Editing a nanobody against a DUF6922 domain-containing protein

Target, a DUF6922 domain-containing protein from the Parcubacteria group: MKRLPEIFRSILWSYDFEKCDPKTMKNTIITNTIAYGDLDHWRWIKSFYGVSEVQKTLNNISVSAIRPSAIKLANIMFKS

Starting binder, a 118-residue nanobody: EVQLQASGGGLVQPGGSLRLSCAASGIIVSDYIMSWYRQAPGKQREVVATITPDGVIIYQDSVEGRFTISRDMAKNTVYLQMNSLKPEDTAVYFCNAYDVDDDEGDYWGQGTQVTVSS

The site was mostly helical. It combined a hydrophobic patch (target L39, L73, I76 and M77) with charged residues, including target D38, D40, R43, K46 and R67. Numbering runs sequentially along each chain, with no antibody scheme. All structures and binding calls here were predictions, and none was checked by experiment. Each candidate was built on the best design so far, called the reference, and compared with it.

Candidate 1 was Y98->L in CDR3, where the tyrosine had rested against target R43. When assessed, it was predicted to underperform the reference, and it could not be placed reliably on the target. Leucine probably lacked the broad, flat face that an aromatic ring offers an arginine.

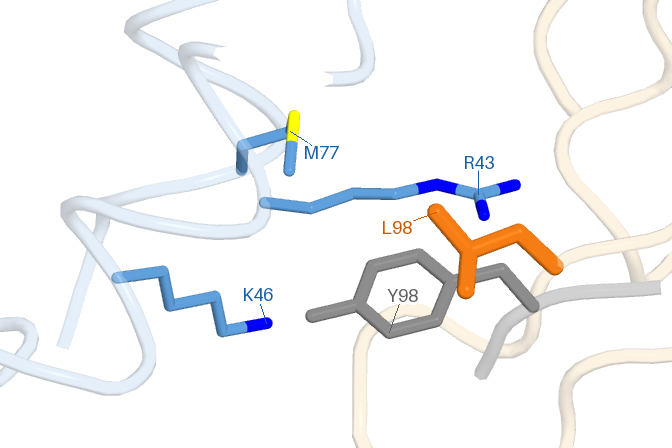
Y98->L beside target R43, K46 and M77, with the old side chain gray, the new one orange and target residues blue. Only one of the repeated predictions is pictured each time, with dashes for its possible hydrogen bonds; only those that persist from model to model count as bonds in the text.

Candidate 2 was I33->Y in CDR1, where the isoleucine had only grazed target L39 and I76. The computed binding call was weaker, again without a dependable binding geometry. One possibility was that the hydroxyl fitted poorly among these nonpolar side chains.

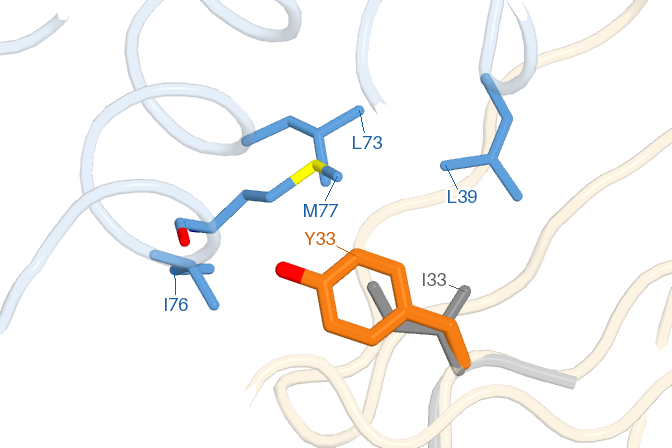
I33->Y beside target L39, L73, I76 and M77.

Candidate 3 combined I33->W, N96->D and Y98->Q. Binder I33 had brushed the hydrophobic patch, while N96 had hydrogen-bonded to target R43 and Y98 had leaned on it. This binder underperformed the reference in the prediction and found no convincing position. Losing the ring at 98 may have hurt, but the edits could not be separated.

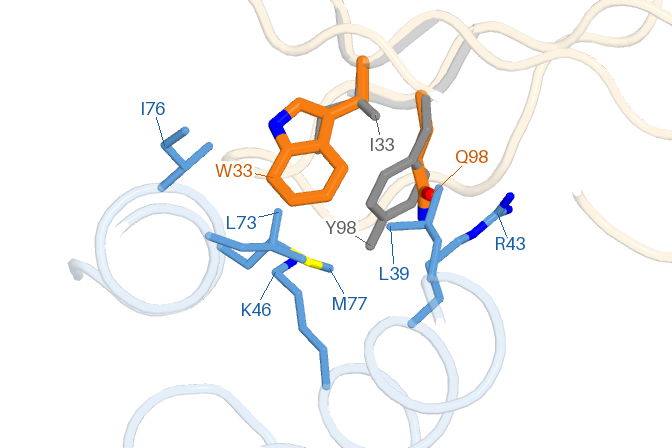
Y98->Q and I33->W laid onto the earlier design's pose, with target L39, R43, K46, L73, I76 and M77.

Candidate 4 was Y98->W, again replacing the ring against target R43. It was expected to stick better than the reference, and took its place. The tryptophan kept R43 and also reached target K46 and M77. The larger ring likely covered more of these long side chains, whose stems are hydrophobic even when their tips are charged.

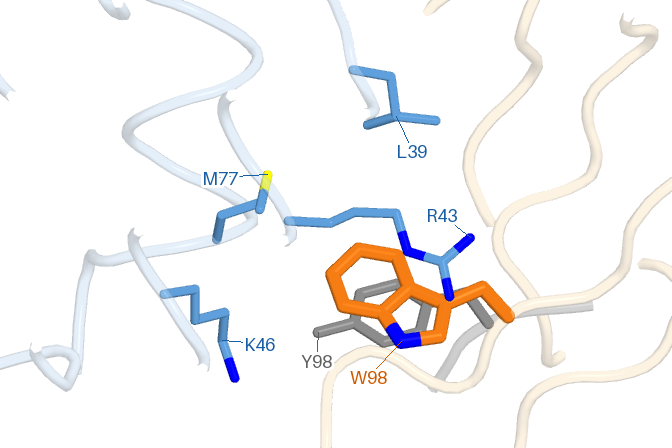
Y98->W beside target L39, R43, K46 and M77.

Candidate 5 was I58->R in CDR2, where the isoleucine had sat against target L73. Binding-wise, the variant was predicted to improve, and it was carried forward. The arginine retained L73 and added hydrogen bonds to target S69 and the backbone of G37. Those bonds apparently outweighed the cost of approaching another positive charge, target R67.

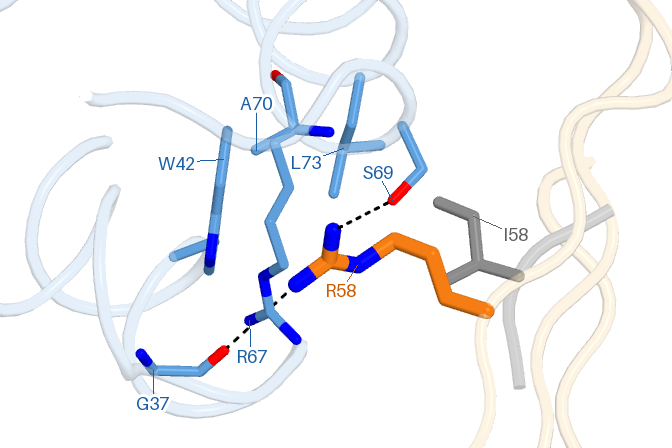
I58->R beside target G37, W42, R67, S69, A70 and L73.

Candidate 6 combined D54->Q and I57->D in CDR2 with V100->N in CDR3. Binder D54 had contacted target I76, and I57 had skimmed S69. V100 had lain against target K46 and M77, with a backbone hydrogen bond to K46. Here the edits raised predicted binding, and all three entered the reference.

Binder Q54 and D57 touched what their predecessors had. N100 kept the backbone bond and the M77 contact, and added hydrogen bonds to target K46 and the backbone of I76. Elsewhere, binder D61 gained a salt bridge with target R67, while W98 lost K46. The new polar contacts were a plausible explanation, though no single edit could take the credit.

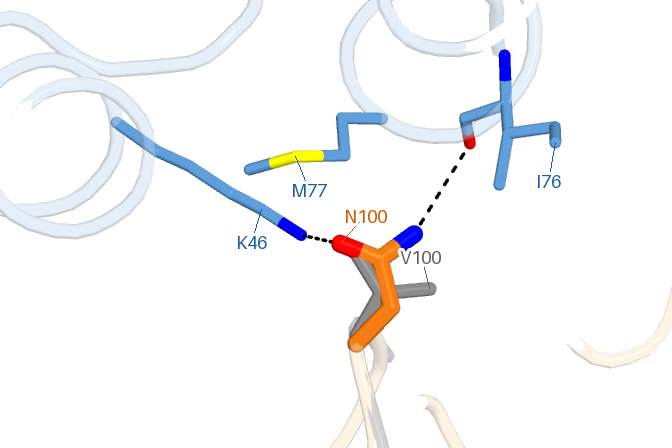
V100->N beside target K46, I76 and M77.

Candidate 7 combined Q54->D, R58->V and D103->P. Binder Q54 had touched target I76, R58 had bonded to S69 and lain along S69, A70 and L73, and D103 in CDR3 had no stable partner. On assessment, it was predicted to fall far below the reference.

The binder shifted on the target. V58 touched target S69, K72 and L73 without hydrogen bonding, and neither D54 nor P103 held a contact. Binder D57 gained a backbone bond to target K72, but the D61 salt bridge, the N100 backbone bond and the contact of V47 with target L39 disappeared. Removing the arginine may have loosened an anchor, although the other edits could have contributed.

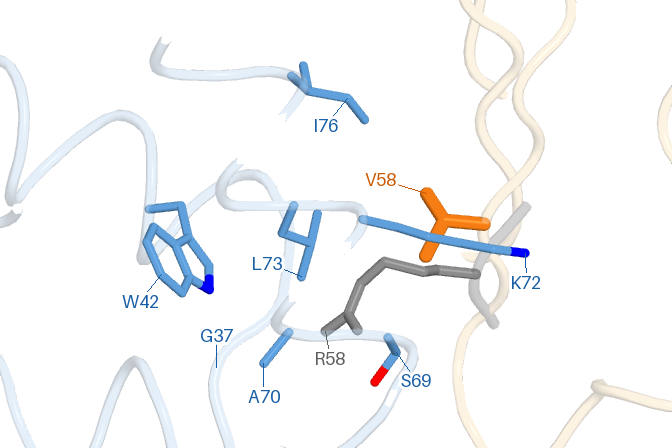
R58->V beside target G37, W42, S69, A70, K72, L73 and I76.

Candidate 8 was T52->V in CDR2, where the threonine had rested on target I76. The predicted call was weaker than the reference. Valine still met I76, while binder R58 lost target A70. So small a change in contacts did not clearly explain the result.

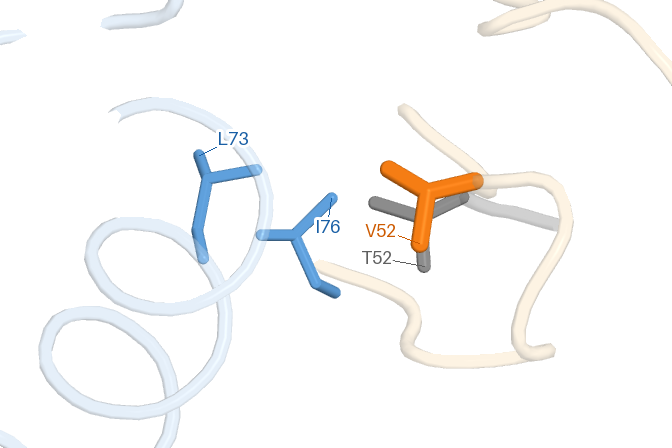
T52->V beside target L73 and I76.

Candidate 9 paired I33->F with D106->E in CDR3. Binder I33 had been just within reach of target L39, and D106 had formed a salt bridge with R43. The binder bearing both was computed to outperform the reference, and replaced it.

F33 spread across target L39, L73, I76 and M77, and E106 preserved the salt bridge. Binder T50 took over from V47 against target L39, while R58 lost A70 and N100 lost M77. Filling the hydrophobic patch seemed the likelier source of the gain, but neither edit was tested alone. Tyrosine's poorer showing on an earlier background hinted that the ring was best left without a hydroxyl.

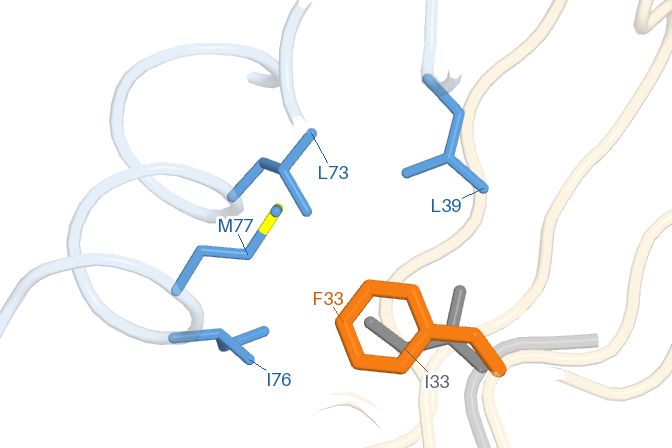
I33->F beside target L39, L73, I76 and M77.

Candidate 10 was T50->R in CDR2, replacing the threonine against target L39. It was expected to stick far worse than the reference, and no trustworthy complex emerged. A long, charged side chain probably could not be accommodated there, even with target D38 nearby.

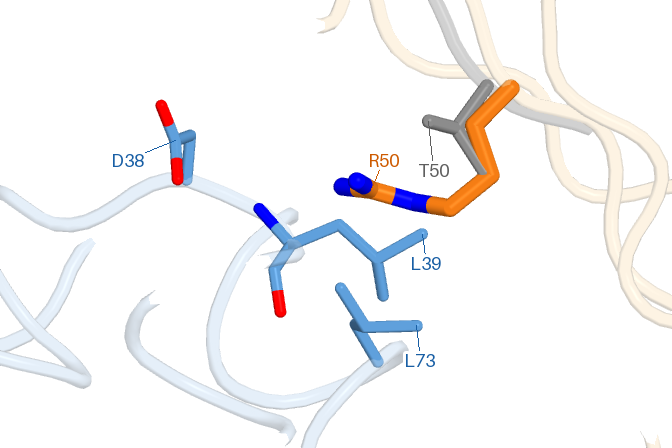
T50->R beside target D38, L39 and L73.

Candidate 11 paired T52->V with D57->I. Binder T52 had contacted target I76, and D57 had no lasting contact. Predicted binding was about unchanged, so the reference stayed. V52 only brushed target L73 and I76, and I57 brushed S69. Binder V47 regained target L39 and R58 regained A70, perhaps offsetting the looser fit at 52.

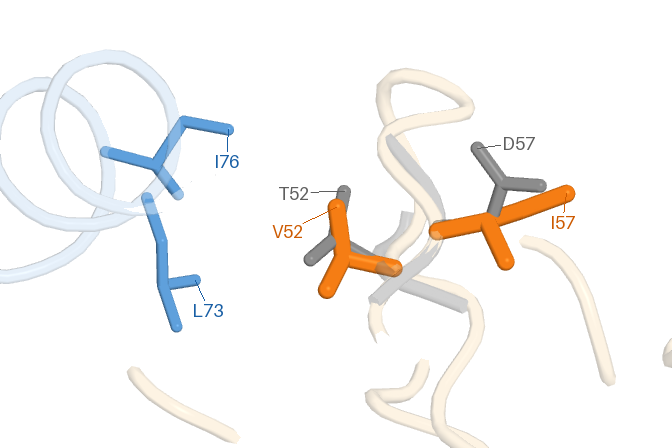
T52->V and D57->I, with target L73 and I76.

Candidate 12 paired T52->V with D103->G, replacing the threonine on target I76 and an aspartate that had grazed S47. Here the edits kept modelled binding roughly steady and were not retained. V52 again made only glancing contact, G103 held none, and binder V47 and R58 recovered the same partners. Position 103 appeared to contribute little.

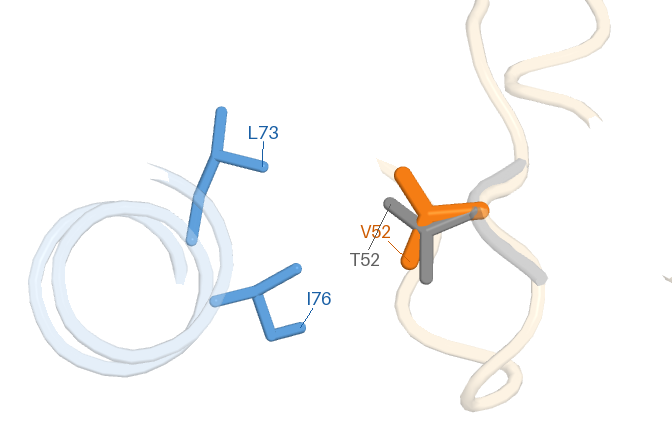
T52->V beside target L73 and I76.

Candidate 13 was F33->V, replacing the ring that spanned target L39, L73, I76 and M77. Once assessed, it was predicted to underperform the reference by a wide margin and had no reliable placement. Valine was presumably too short to cover the patch, which supported an important role for F33.

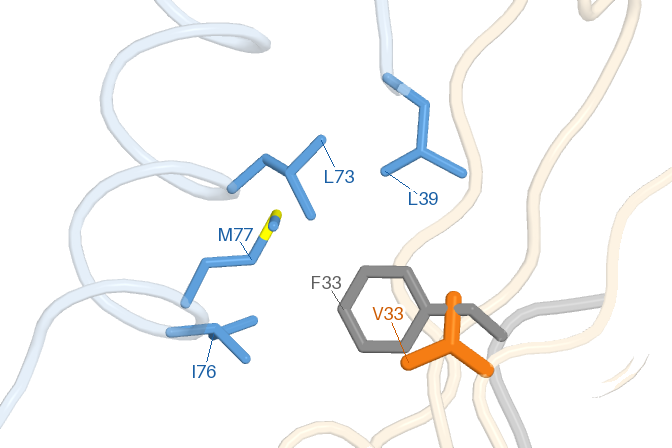
F33->V beside target L39, L73, I76 and M77.

Candidate 14 was D57->I alone, at a position with no consistent target partner. The computed call was essentially unchanged, and the reference stood. I57 skimmed target S69, and binder T50 lost L39. Position 57 probably lay too far toward the edge for its chemistry to matter much.

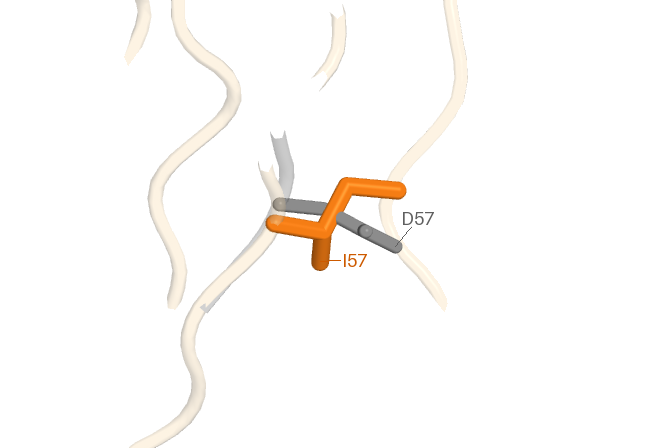
D57->I, with no target residue close enough to be drawn.

Candidate 15 paired F33->E with T50->V. Binder F33 had covered the hydrophobic patch, and T50 had touched target L39. This binder badly underperformed the reference in the prediction, with no credible binding arrangement. Putting a carboxylate on a nonpolar surface was the likely problem, so the result said little about V50.

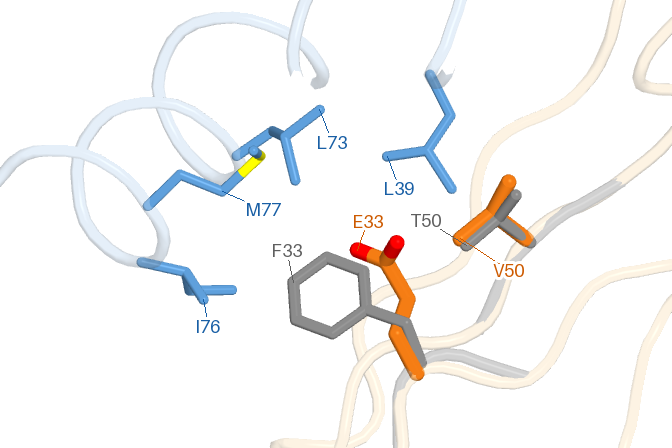
F33->E and T50->V laid onto the earlier design's pose, with target L39, L73, I76 and M77.

Candidate 16 was T52->I, again replacing the threonine on target I76. It was expected to stick less well than the reference. Isoleucine contacted target L73 and I76, and binder V47 regained L39, but F33 and V56 both lost I76. The larger side chain may have crowded its neighbors off that residue.

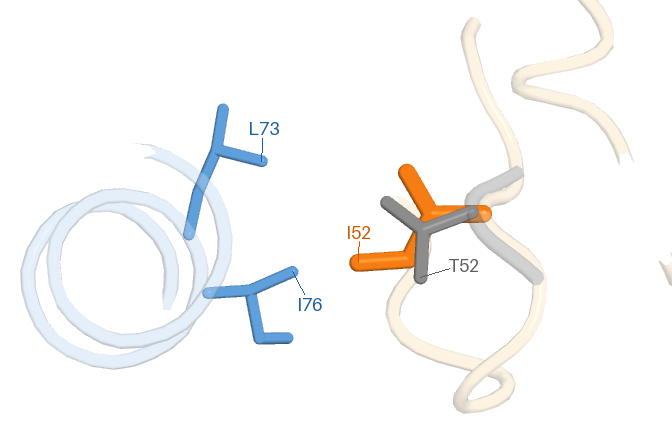
T52->I beside target L73 and I76.

Candidate 17 combined F33->A, T50->I and R58->S. Binder F33 had spanned the patch, T50 had met target L39, and R58 had bonded to S69 while lying along L73. Binding-wise, the variant was predicted to be severely impaired, and its position on the target was uncertain. Shortening both F33 and R58 likely removed too much contact surface, though the individual effects were unresolved.

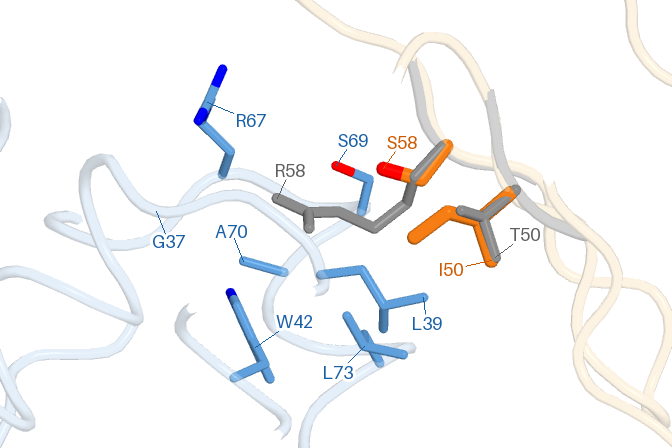
R58->S and T50->I laid onto the earlier design's pose, with target G37, L39, W42, R67, S69, A70 and L73.

Candidate 18 was T50->K, replacing the threonine beside target L39. Here the edit sharply lowered predicted binding and left no dependable complex. As with arginine, the length, the charge or both probably did not suit this spot.

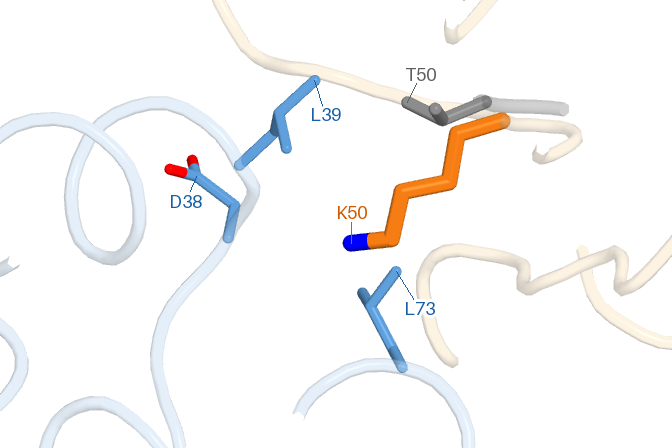
T50->K beside target D38, L39 and L73.

The best design overall was candidate 9, carrying I33->F, D54->Q, I57->D, I58->R, Y98->W, V100->N and D106->E. It was predicted to bind far better than the starting nanobody, although confidence in its interface was only moderate.

Final binder: EVQLQASGGGLVQPGGSLRLSCAASGIIVSDYFMSWYRQAPGKQREVVATITPQGVDRYQDSVEGRFTISRDMAKNTVYLQMNSLKPEDTAVYFCNAWDNDDDEGEYWGQGTQVTVSS

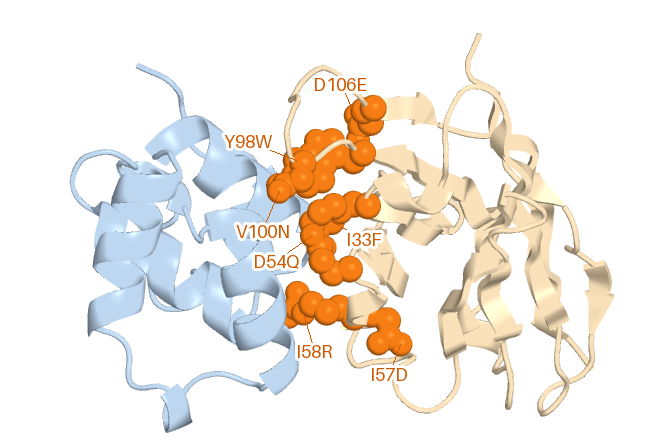
The whole final complex, with the target pale blue, the binder pale orange and the side chains that differ from the start as orange spheres.

For this target, the predictions favored aromatic rings at two binder positions: phenylalanine at 33 over target L39, L73, I76 and M77, and tryptophan at 98 against R43 and M77. Around them, they favored arginine at 58, lying along target L73 and bonding to S69. The best design also had N100 bonding to target K46, Y37 bonding to D40, and acidic residues at 61 and 106 paired with R67 and R43, though none of these was tested alone. Threonine was the best-supported choice at 50 and 52, while 57 and 103 looked tolerant of change.

The predictions argued against small or charged residues at 33, and gave no support to tyrosine or tryptophan there. They also disfavored losing the ring at 98, shortening R58, adding bulk at 52, and placing a long, positively charged side chain at 50.